# Side-chain swaps in a minibinder against a TPM domain-containing protein

The target is a TPM domain-containing protein from Bacteroidota.

Target sequence: MAIFSTSKKPLLSADEAQEVVGAIQYAEGITSGELRVYIESHCTYVNAADRAWEVFEQLKMHLTQQRNAVLIYMALKDRQIAIVGDEGIHHKVGKEQYWKKELRILQDFCKEDKIVEGLVTVIKDIGTDLGTHFPHSEKEDKNEIPDDIVFGH

Starting binder: NKYVKKVQKKVKKAKKKFKKYKKKLSKESEKVVKAVEELIKHVEKALKEIKNDPNLSDKQKTALARFYLYRFEQRLGKYIEKIEEIEKERKARQ

The predicted pose of the binder on its target:
Amino acid sequence: MAIFSTSKKPLLSADEAQEVVGAIQYAEGITSGELRVYIESHCTYVNAADRAWEVFEQLKMHLTQQRNAVLIYMALKDRQIAIVGDEGIHHKVGKEQYWKKELRILQDFCKEDKIVEGLVTVIKDIGTDLGTHFPHSEKEDKNEIPDDIVFGH
Amino acid sequence: NKYVKKVQKKVKKAKKKFKKYKKKLSKESEKVVKAVEELIKHVEKALKEIKNDPNLSDKQKTALARFYLYRFEQRLGKYIEKIEEIEKERKARQ
């Protein structure tokens, strides 16, 4: 059975996806850091962070000039989430506890079946923090269609 | 590429240290030990492929190796913390 190709029920509705995309667009308007959300049904790794790092590489997020990309990873049916940020963020923020706080916020919303509200909250928090350390460049071209949510399998 | 070899040496040294450390651990840590061993295998394979890839420039090889080292250090550290938690809880029950 294909993990995603035969599903008639999308992991997020069109309206839900639009809310998340709106939050990502807001965050990327105030920071030069790239923020991506990757959602799939099941995690193939024992620990979601290892899968998140694999996805991070597959999406080429390690190629930002300032090493300042962030990935929010979710395996919805396995109820596993991870947030991983690249090396440049660690040098500026310096605190692993920052991801733990945002991860806990998202976990709490997911327990209440409020996934989209949790994503929007965490995306805006990360965007604000990244904006203070990696401000948005005024040289950025407008993008009409963001591809900031990637659905797995 | 000098940097890829440097990273390979760091990973090999960590592998040797972990192999000795593993001997001190109970069976309760077995699942996490296996996860560490898989992490090491994946990183070793990736570094070998990076080193030998004729389509990568020296700058690209260095950037990838640096990324794999950062990723490896982050994940290994978390697994070691988990093992220490498991072993501490086991000793408290004895």
């Amino acid at each position: 059975m294909a993990i995603f190709s035969t599903s008639k029920k999308p992991l997020l509705s069109a309206d839900e996806a639009q809310e998340v995309v709106g939050a990502i667009q807001y965050a990327e308007g105030i920071t030069s850091g790239e923020l991506r959300v990757y959602i799939e049904s099941h995690c193939t790794y024992v620990n979601a962070a290892d899968r998140a790092w694999e996805v991070f590489e597959q999406l080429k997020m390690h190629l930002t000039q300032q090493r300042n990309a962030v990935l929010i990873y979710m395996a919805l049916k396995d109820r596993q989430i991870a947030i991983v940020g690249d090396e440049g963020i660690h040098h500026k923020v310096g605190k692993e506890q920052y991801w733990k706080k945002e991860l806990r916020i998202l976990q709490d919303f997911c327990k209440e079946d409020k996934i989209v509200e949790g994503l929007v909250t965490v995306i805006k928090d990360i965007g604000t923090d990244l904006g203070t350390h990696f401000p948005h460049s005024e040289k950025e071209d407008k993008n009409e269609i963001p591809d900031d949510i990637v659905f797995g399998h | 590429n000098k940097y890829v070899k440097k990273v390979q040496k760091k990973v090999k040294k960590a592998k040797k240290k972990f192999k000795k450390y593993k001997k001190k651990l109970s069976k309760e840590s077995e699942k996490v030990v296996k996860a560490v061993e898989e992490l090491i295998k994946h990183v070793e394979k990736a570094l070998k492929e990076i080193k030998n890839d004729p389509n990568l420039s020296d700058k690209q090889k260095t950037a990838l190796a640096r990324f794999y080292l950062y990723r490896f250090e982050q994940r290994l550290g978390k697994y070691i913390e988990k093992i220490e938690e498991i072993e501490k809880e086991r000793k408290a029950r004895q």

Every structure and binding effect described here is a computational prediction, not a measurement.

## Lys78Gly

Lys78Gly sends predicted affinity sharply up from the starting design. Lys78, in the binder's third helix, forms a salt bridge with target Glu96 but also lies near the positive charge of target Lys100. Glycine makes no steady contact, and binder Glu81 now pairs with Lys100. Relief of repulsion and the new ion pair plausibly outweigh the lost bridge. This variant becomes the current lead.

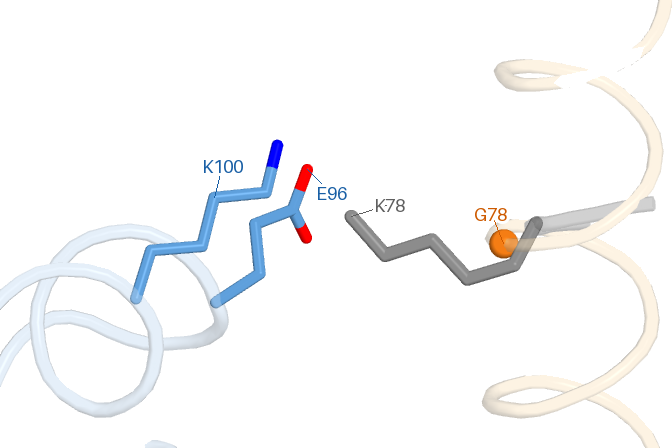
Lys78Gly beside target Glu96 and Lys100, with the old side chain gray, the new residue orange and target residues blue. In every panel, a dashed line is a polar contact in that particular model; the text follows the consensus of the predictions, so the two can differ.

## Tyr70Phe

Tyr70Phe is predicted to give a better binder than the current lead. Both rings, projecting from helix 3, rest against target Trp53, Asp86, Glu87 and His90. Only tyrosine hydrogen-bonds to the backbone of target Gly85, so that bond may not repay the cost of stripping water from the hydroxyl. Phe70 is carried forward.

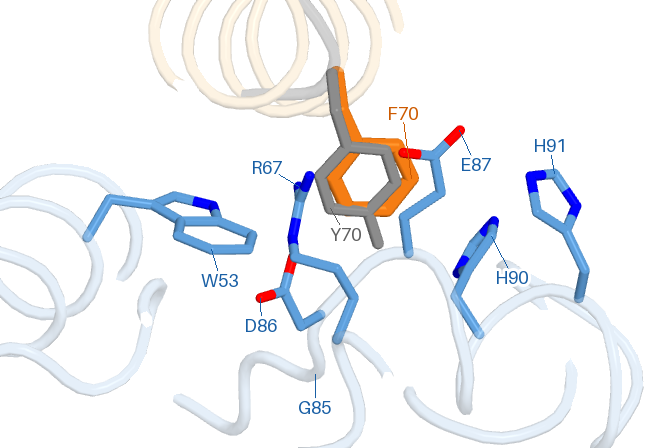
Tyr70Phe among target Trp53, Gly85, Asp86, Glu87 and His90.

## Lys82Met

Under the Lys82Met variant, interaction with the target is expected to be about the same. Lys82, farther along helix 3, has no steady partner, and methionine only grazes target Asn47, apparently too lightly to matter. The current lead keeps its lysine.

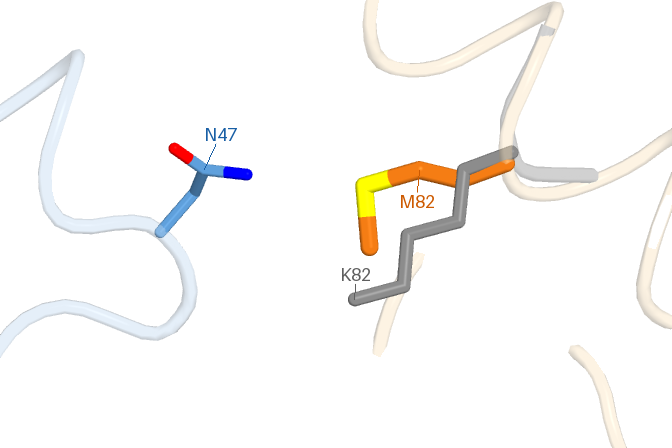
Lys82Met with target Asn47.

## Arg75Leu

With Arg75Leu, computed affinity goes up. Leucine preserves this helix 3 position's packing against target Ala49, Asp50 and Trp53, while giving up a salt bridge to Asp50 and a hydrogen bond to target Asn47. Elsewhere, binder Lys31 and Ala35 settle against target Val46, and this added nonpolar contact may offset the polar losses. Leu75 enters the current lead.

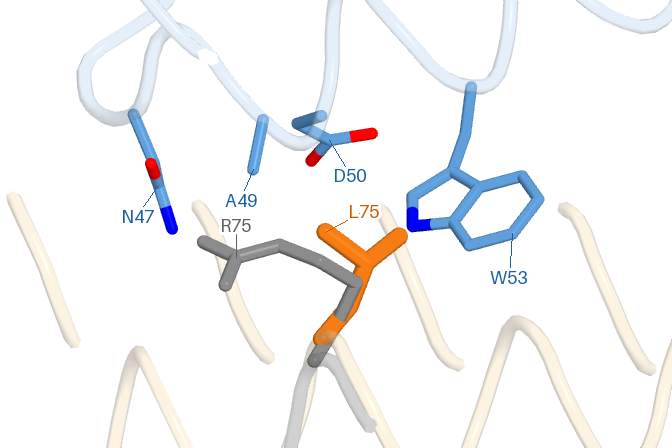
Arg75Leu with target Asn47, Ala49, Asp50 and Trp53.

## Arg71Met

Arg71Met is modelled as a far poorer binder than the current lead. Arg71, in helix 3, lies against target Trp53 and forms a salt bridge with target Glu57. Methionine cannot supply that charge, which may matter in this background, but the variant cannot be placed reliably on the target, so the cause is uncertain. The swap is set aside.

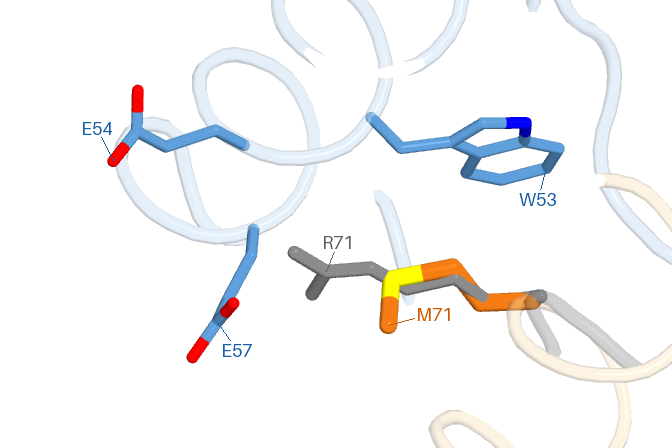
Arg71Met with target Trp53, Glu54 and Glu57.

## Phe70Tyr, Arg71Met, Leu75Arg and Gly78Ala

When Phe70Tyr, Arg71Met, Leu75Arg and Gly78Ala are combined, the predicted interaction is strongly disfavoured. Tyr70 keeps the neighbours of phenylalanine, and Ala78, like glycine, has no lasting contact. Met71 touches target Trp53 without the bridge to Glu57, while Arg75 regains its bridge to target Asp50 but loses Ala49.

Binder His42 gains a hydrogen bond to target Glu57, whereas binder Phe67 leaves that glutamate and binder Ala35 leaves target Val46. No single swap can be blamed, and the current lead stands.

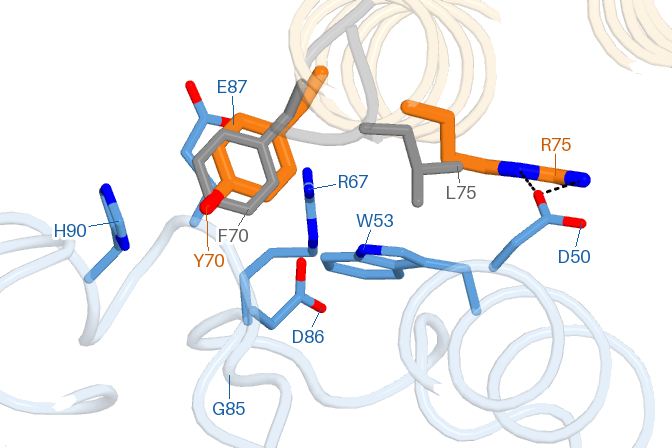
Phe70Tyr and Leu75Arg with target Asp50, Trp53, Asp86, Glu87 and His90.

## Gln74Asn

Gln74Asn leaves predicted affinity essentially flat. Either amide at this helix 3 position only brushes target Trp53 and His90, so shortening the side chain seems to remove little. Gln74 stays.

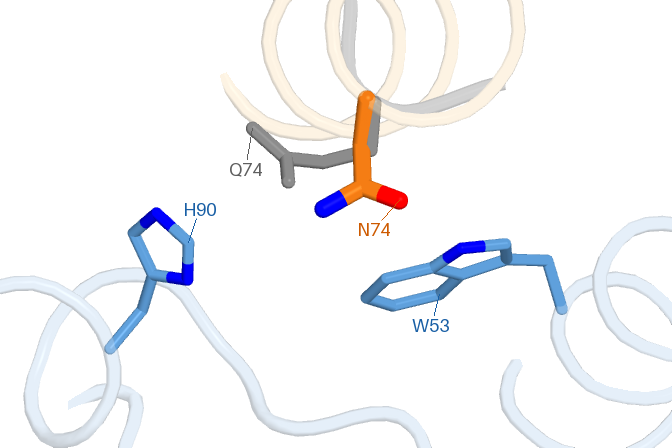
Gln74Asn with target Trp53 and His90.

## Arg71Met, Leu75Arg, Tyr79Asn and Lys82Met

Together, Arg71Met, Leu75Arg, Tyr79Asn and Lys82Met are expected to make a better binder than the current lead. Tyr79, also in helix 3, leans on target Asn47 and Asp50 but hydrogen-bonds only to the aspartate. The compact Asn79 bonds to both. Arg75 restores the salt bridge to Asp50, and position 82 moves from target Val46, which the lysine has come to touch, to Asn47.

Met71 again keeps target Trp53 and forfeits the bridge to Glu57, which accepts a hydrogen bond from binder His42. Binder Gln74 closes on Trp53, while binder Ala35 and Phe67 lose target Val46 and Glu57, respectively.

Met71 and Arg75 also occur in the much poorer four-swap variant, which suggests that their value depends on their surroundings. This comparison cannot divide the credit, and all four swaps pass into the current lead.

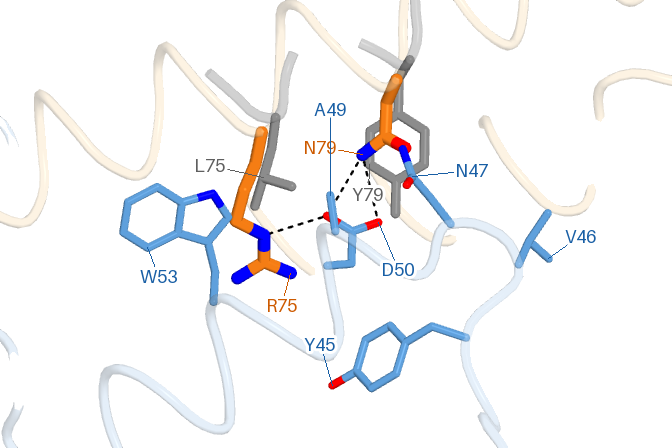
Leu75Arg and Tyr79Asn with target Val46, Asn47, Ala49, Asp50 and Trp53.

## Met71His

Under the Met71His variant, the modelled interaction is disfavoured. Histidine still meets target Trp53, but binder Phe67 no longer does. A rigid, polar ring may fit beside the tryptophan less easily than a flexible chain. Met71 is retained.

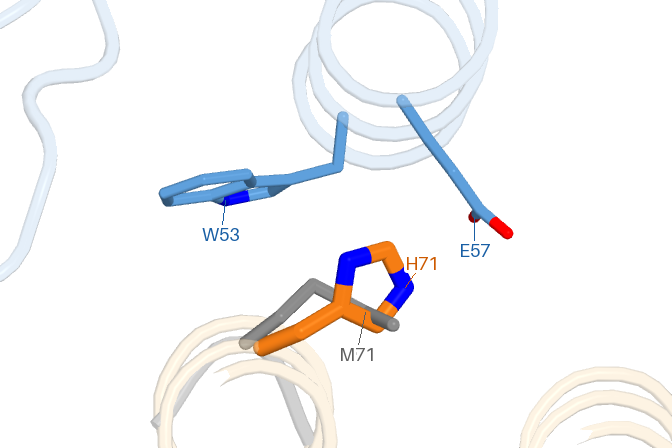
Met71His with target Trp53 and Glu57.

## Gln74Leu

Computed affinity holds roughly level with Gln74Leu. Glutamine lies against target Trp53, whereas leucine lies against target His90, apparently an even exchange. Along with the asparagine result, this suggests a tolerant position. The current lead is unchanged.

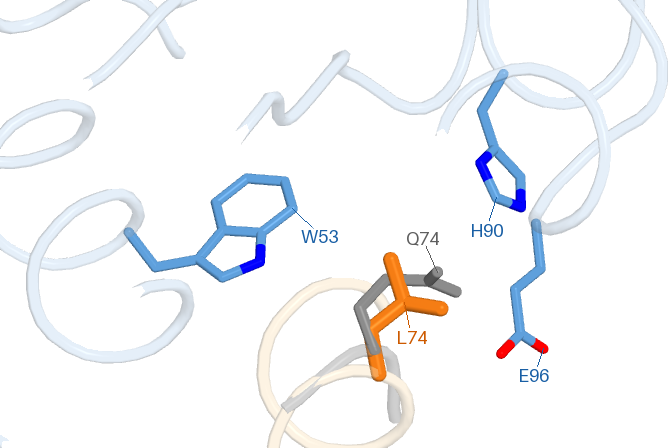
Gln74Leu with target Trp53, His90 and Glu96.

## Phe70Lys

Phe70Lys yields a far poorer predicted binder than the current lead. The phenyl ring nestles among target Trp53, Asp86, Glu87 and His90, but lysine manages only a glancing contact with Glu87. Binder Phe67 and Gln74 also lose Trp53, and binder Glu81 loses its bridge to target Lys100.

New packing by binder Val32, Ala35 and His42, on target Val46, Tyr45 and Glu57 respectively, does not compensate. Despite its acidic residues, the site appears to prefer a broad ring to a positive charge. Phe70 stays.

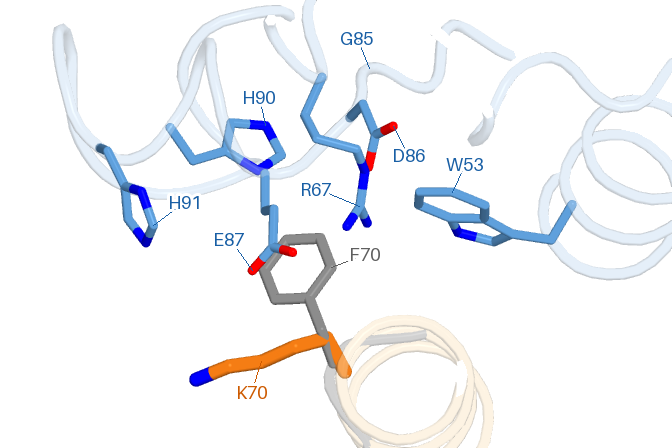
Phe70Lys among target Trp53, Asp86, Glu87 and His90.

## Asn79Val

With Asn79Val, interaction with the target is predicted to be disfavoured. Valine's side chain cannot hydrogen-bond to target Asn47 or Asp50 and merely skims them and Val46. Nearby packing also shifts: binder Ala35 and Met82 replace Lys31 on target Val46, and binder Arg75 sits less closely against Asp50. The missing hydrogen bonds are the likeliest cost, and the swap is dropped.

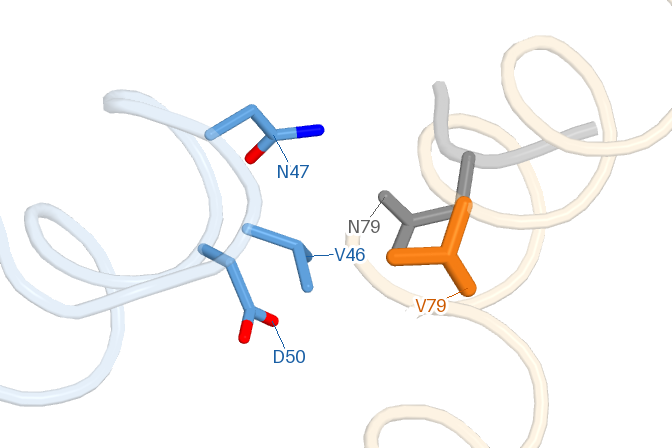
Asn79Val with target Val46, Asn47 and Asp50.

## Asn79Arg

Asn79Arg brings modelled affinity down. Arginine lies along target Asn47 and Asp50 and forms a salt bridge with the latter, while binder Lys31 loses target Val46. An ion pair on a long, mobile chain seems a poor substitute for the short amide's hydrogen bonds. The current lead keeps Asn79.

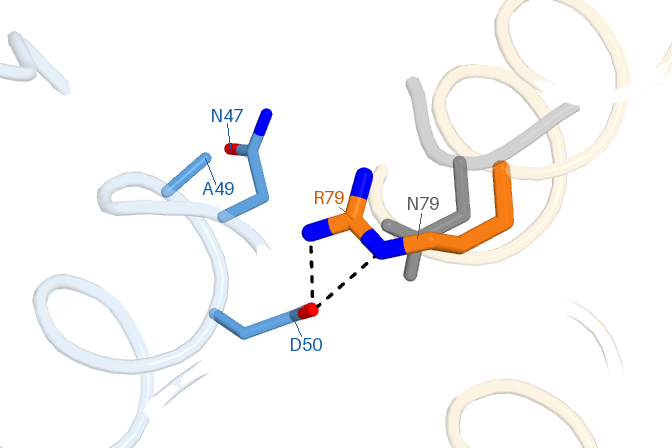
Asn79Arg with target Asn47, Ala49 and Asp50.

## Arg75His

Arg75His is expected to make a far poorer binder than the current lead. Histidine still touches target Asp50 and Trp53, but the salt bridge becomes a hydrogen bond. Binder Phe67 loses Trp53, and binder Glu81 approaches the like charge of target Glu96.

Since uncharged leucine does well here in an earlier background, lost charge is probably only part of the explanation, and the ring's shape may also disturb the fit. Arg75 remains.

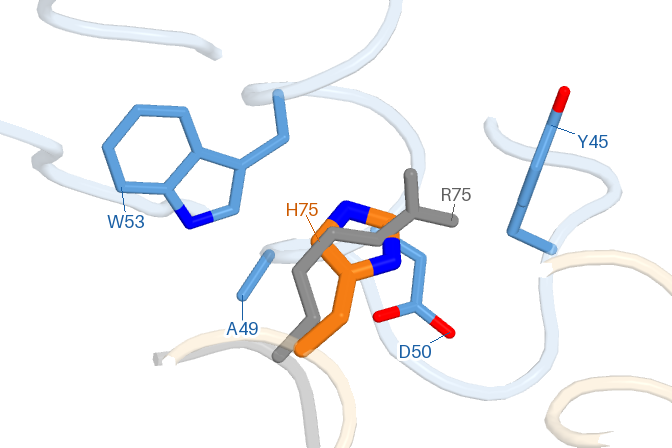
Arg75His with target Tyr45, Ala49, Asp50 and Trp53.

## Asn79Tyr

Under the Asn79Tyr variant, the computed interaction is disfavoured. Tyrosine touches and hydrogen-bonds to target Asp50, but the bond to target Asn47 disappears, as does the contact between binder Lys31 and target Val46. This reversal isolates one member of the accepted four-swap set and supports a contribution from Asn79, which is kept.

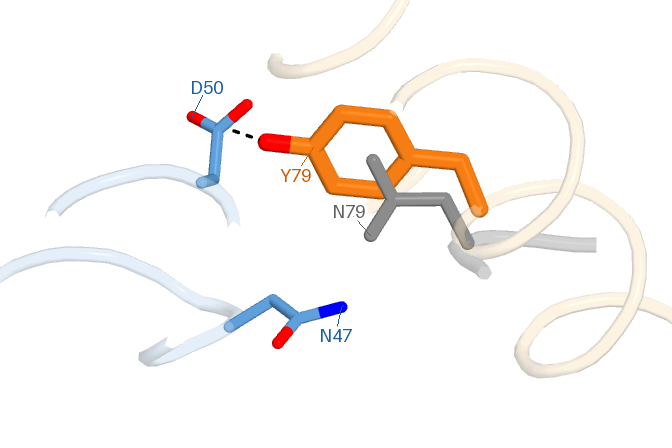
Asn79Tyr with target Asn47 and Asp50.

## The resulting design

The best design carries Tyr70Phe, Arg71Met, Lys78Gly, Tyr79Asn and Lys82Met. It is predicted to bind far better than the start, with a confidently modelled interface.

Final binder: NKYVKKVQKKVKKAKKKFKKYKKKLSKESEKVVKAVEELIKHVEKALKEIKNDPNLSDKQKTALARFYLFMFEQRLGGNIEMIEEIEKERKARQ

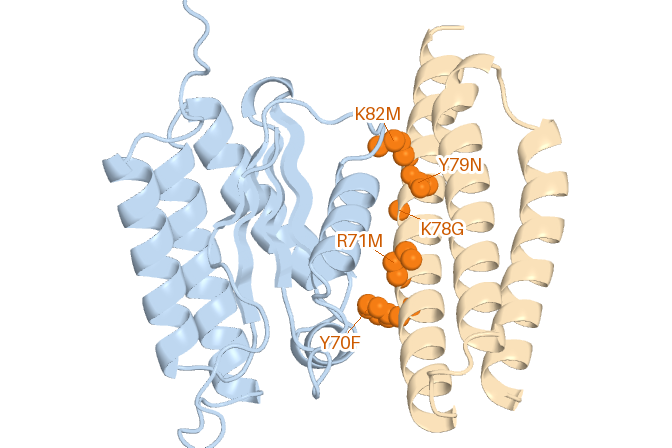
The whole final complex, with the target pale blue, the binder pale orange and the side chains that differ from the start as orange spheres.

## What this target wants from a binder

The predictions favour a helix that surrounds target Trp53 with aromatic and flexible side chains, here binder Phe67, Phe70, Met71, Gln74 and Arg75. Position 70 does best with phenylalanine, while 74 is tolerant. Position 71 suits arginine or, given the accompanying swaps, methionine. Position 75 can use leucine for packing or arginine to pair with target Asp50.

Around this core, the favoured design has a short amide at 79 bonding to target Asn47 and Asp50. Binder His42 and Tyr68 hydrogen-bond to target Glu57, and binder Arg66 pairs with target Glu87. Glycine at 78 is preferred to lysine, with binder Glu81 engaging target Lys100.

In the binder, the predictions argue against lysine at 70 or 78, histidine at 71 or 75, and valine, arginine or tyrosine in place of Asn79. They also favour judging each swap in context, since methionine at 71 appears both in far poorer variants and in the best one.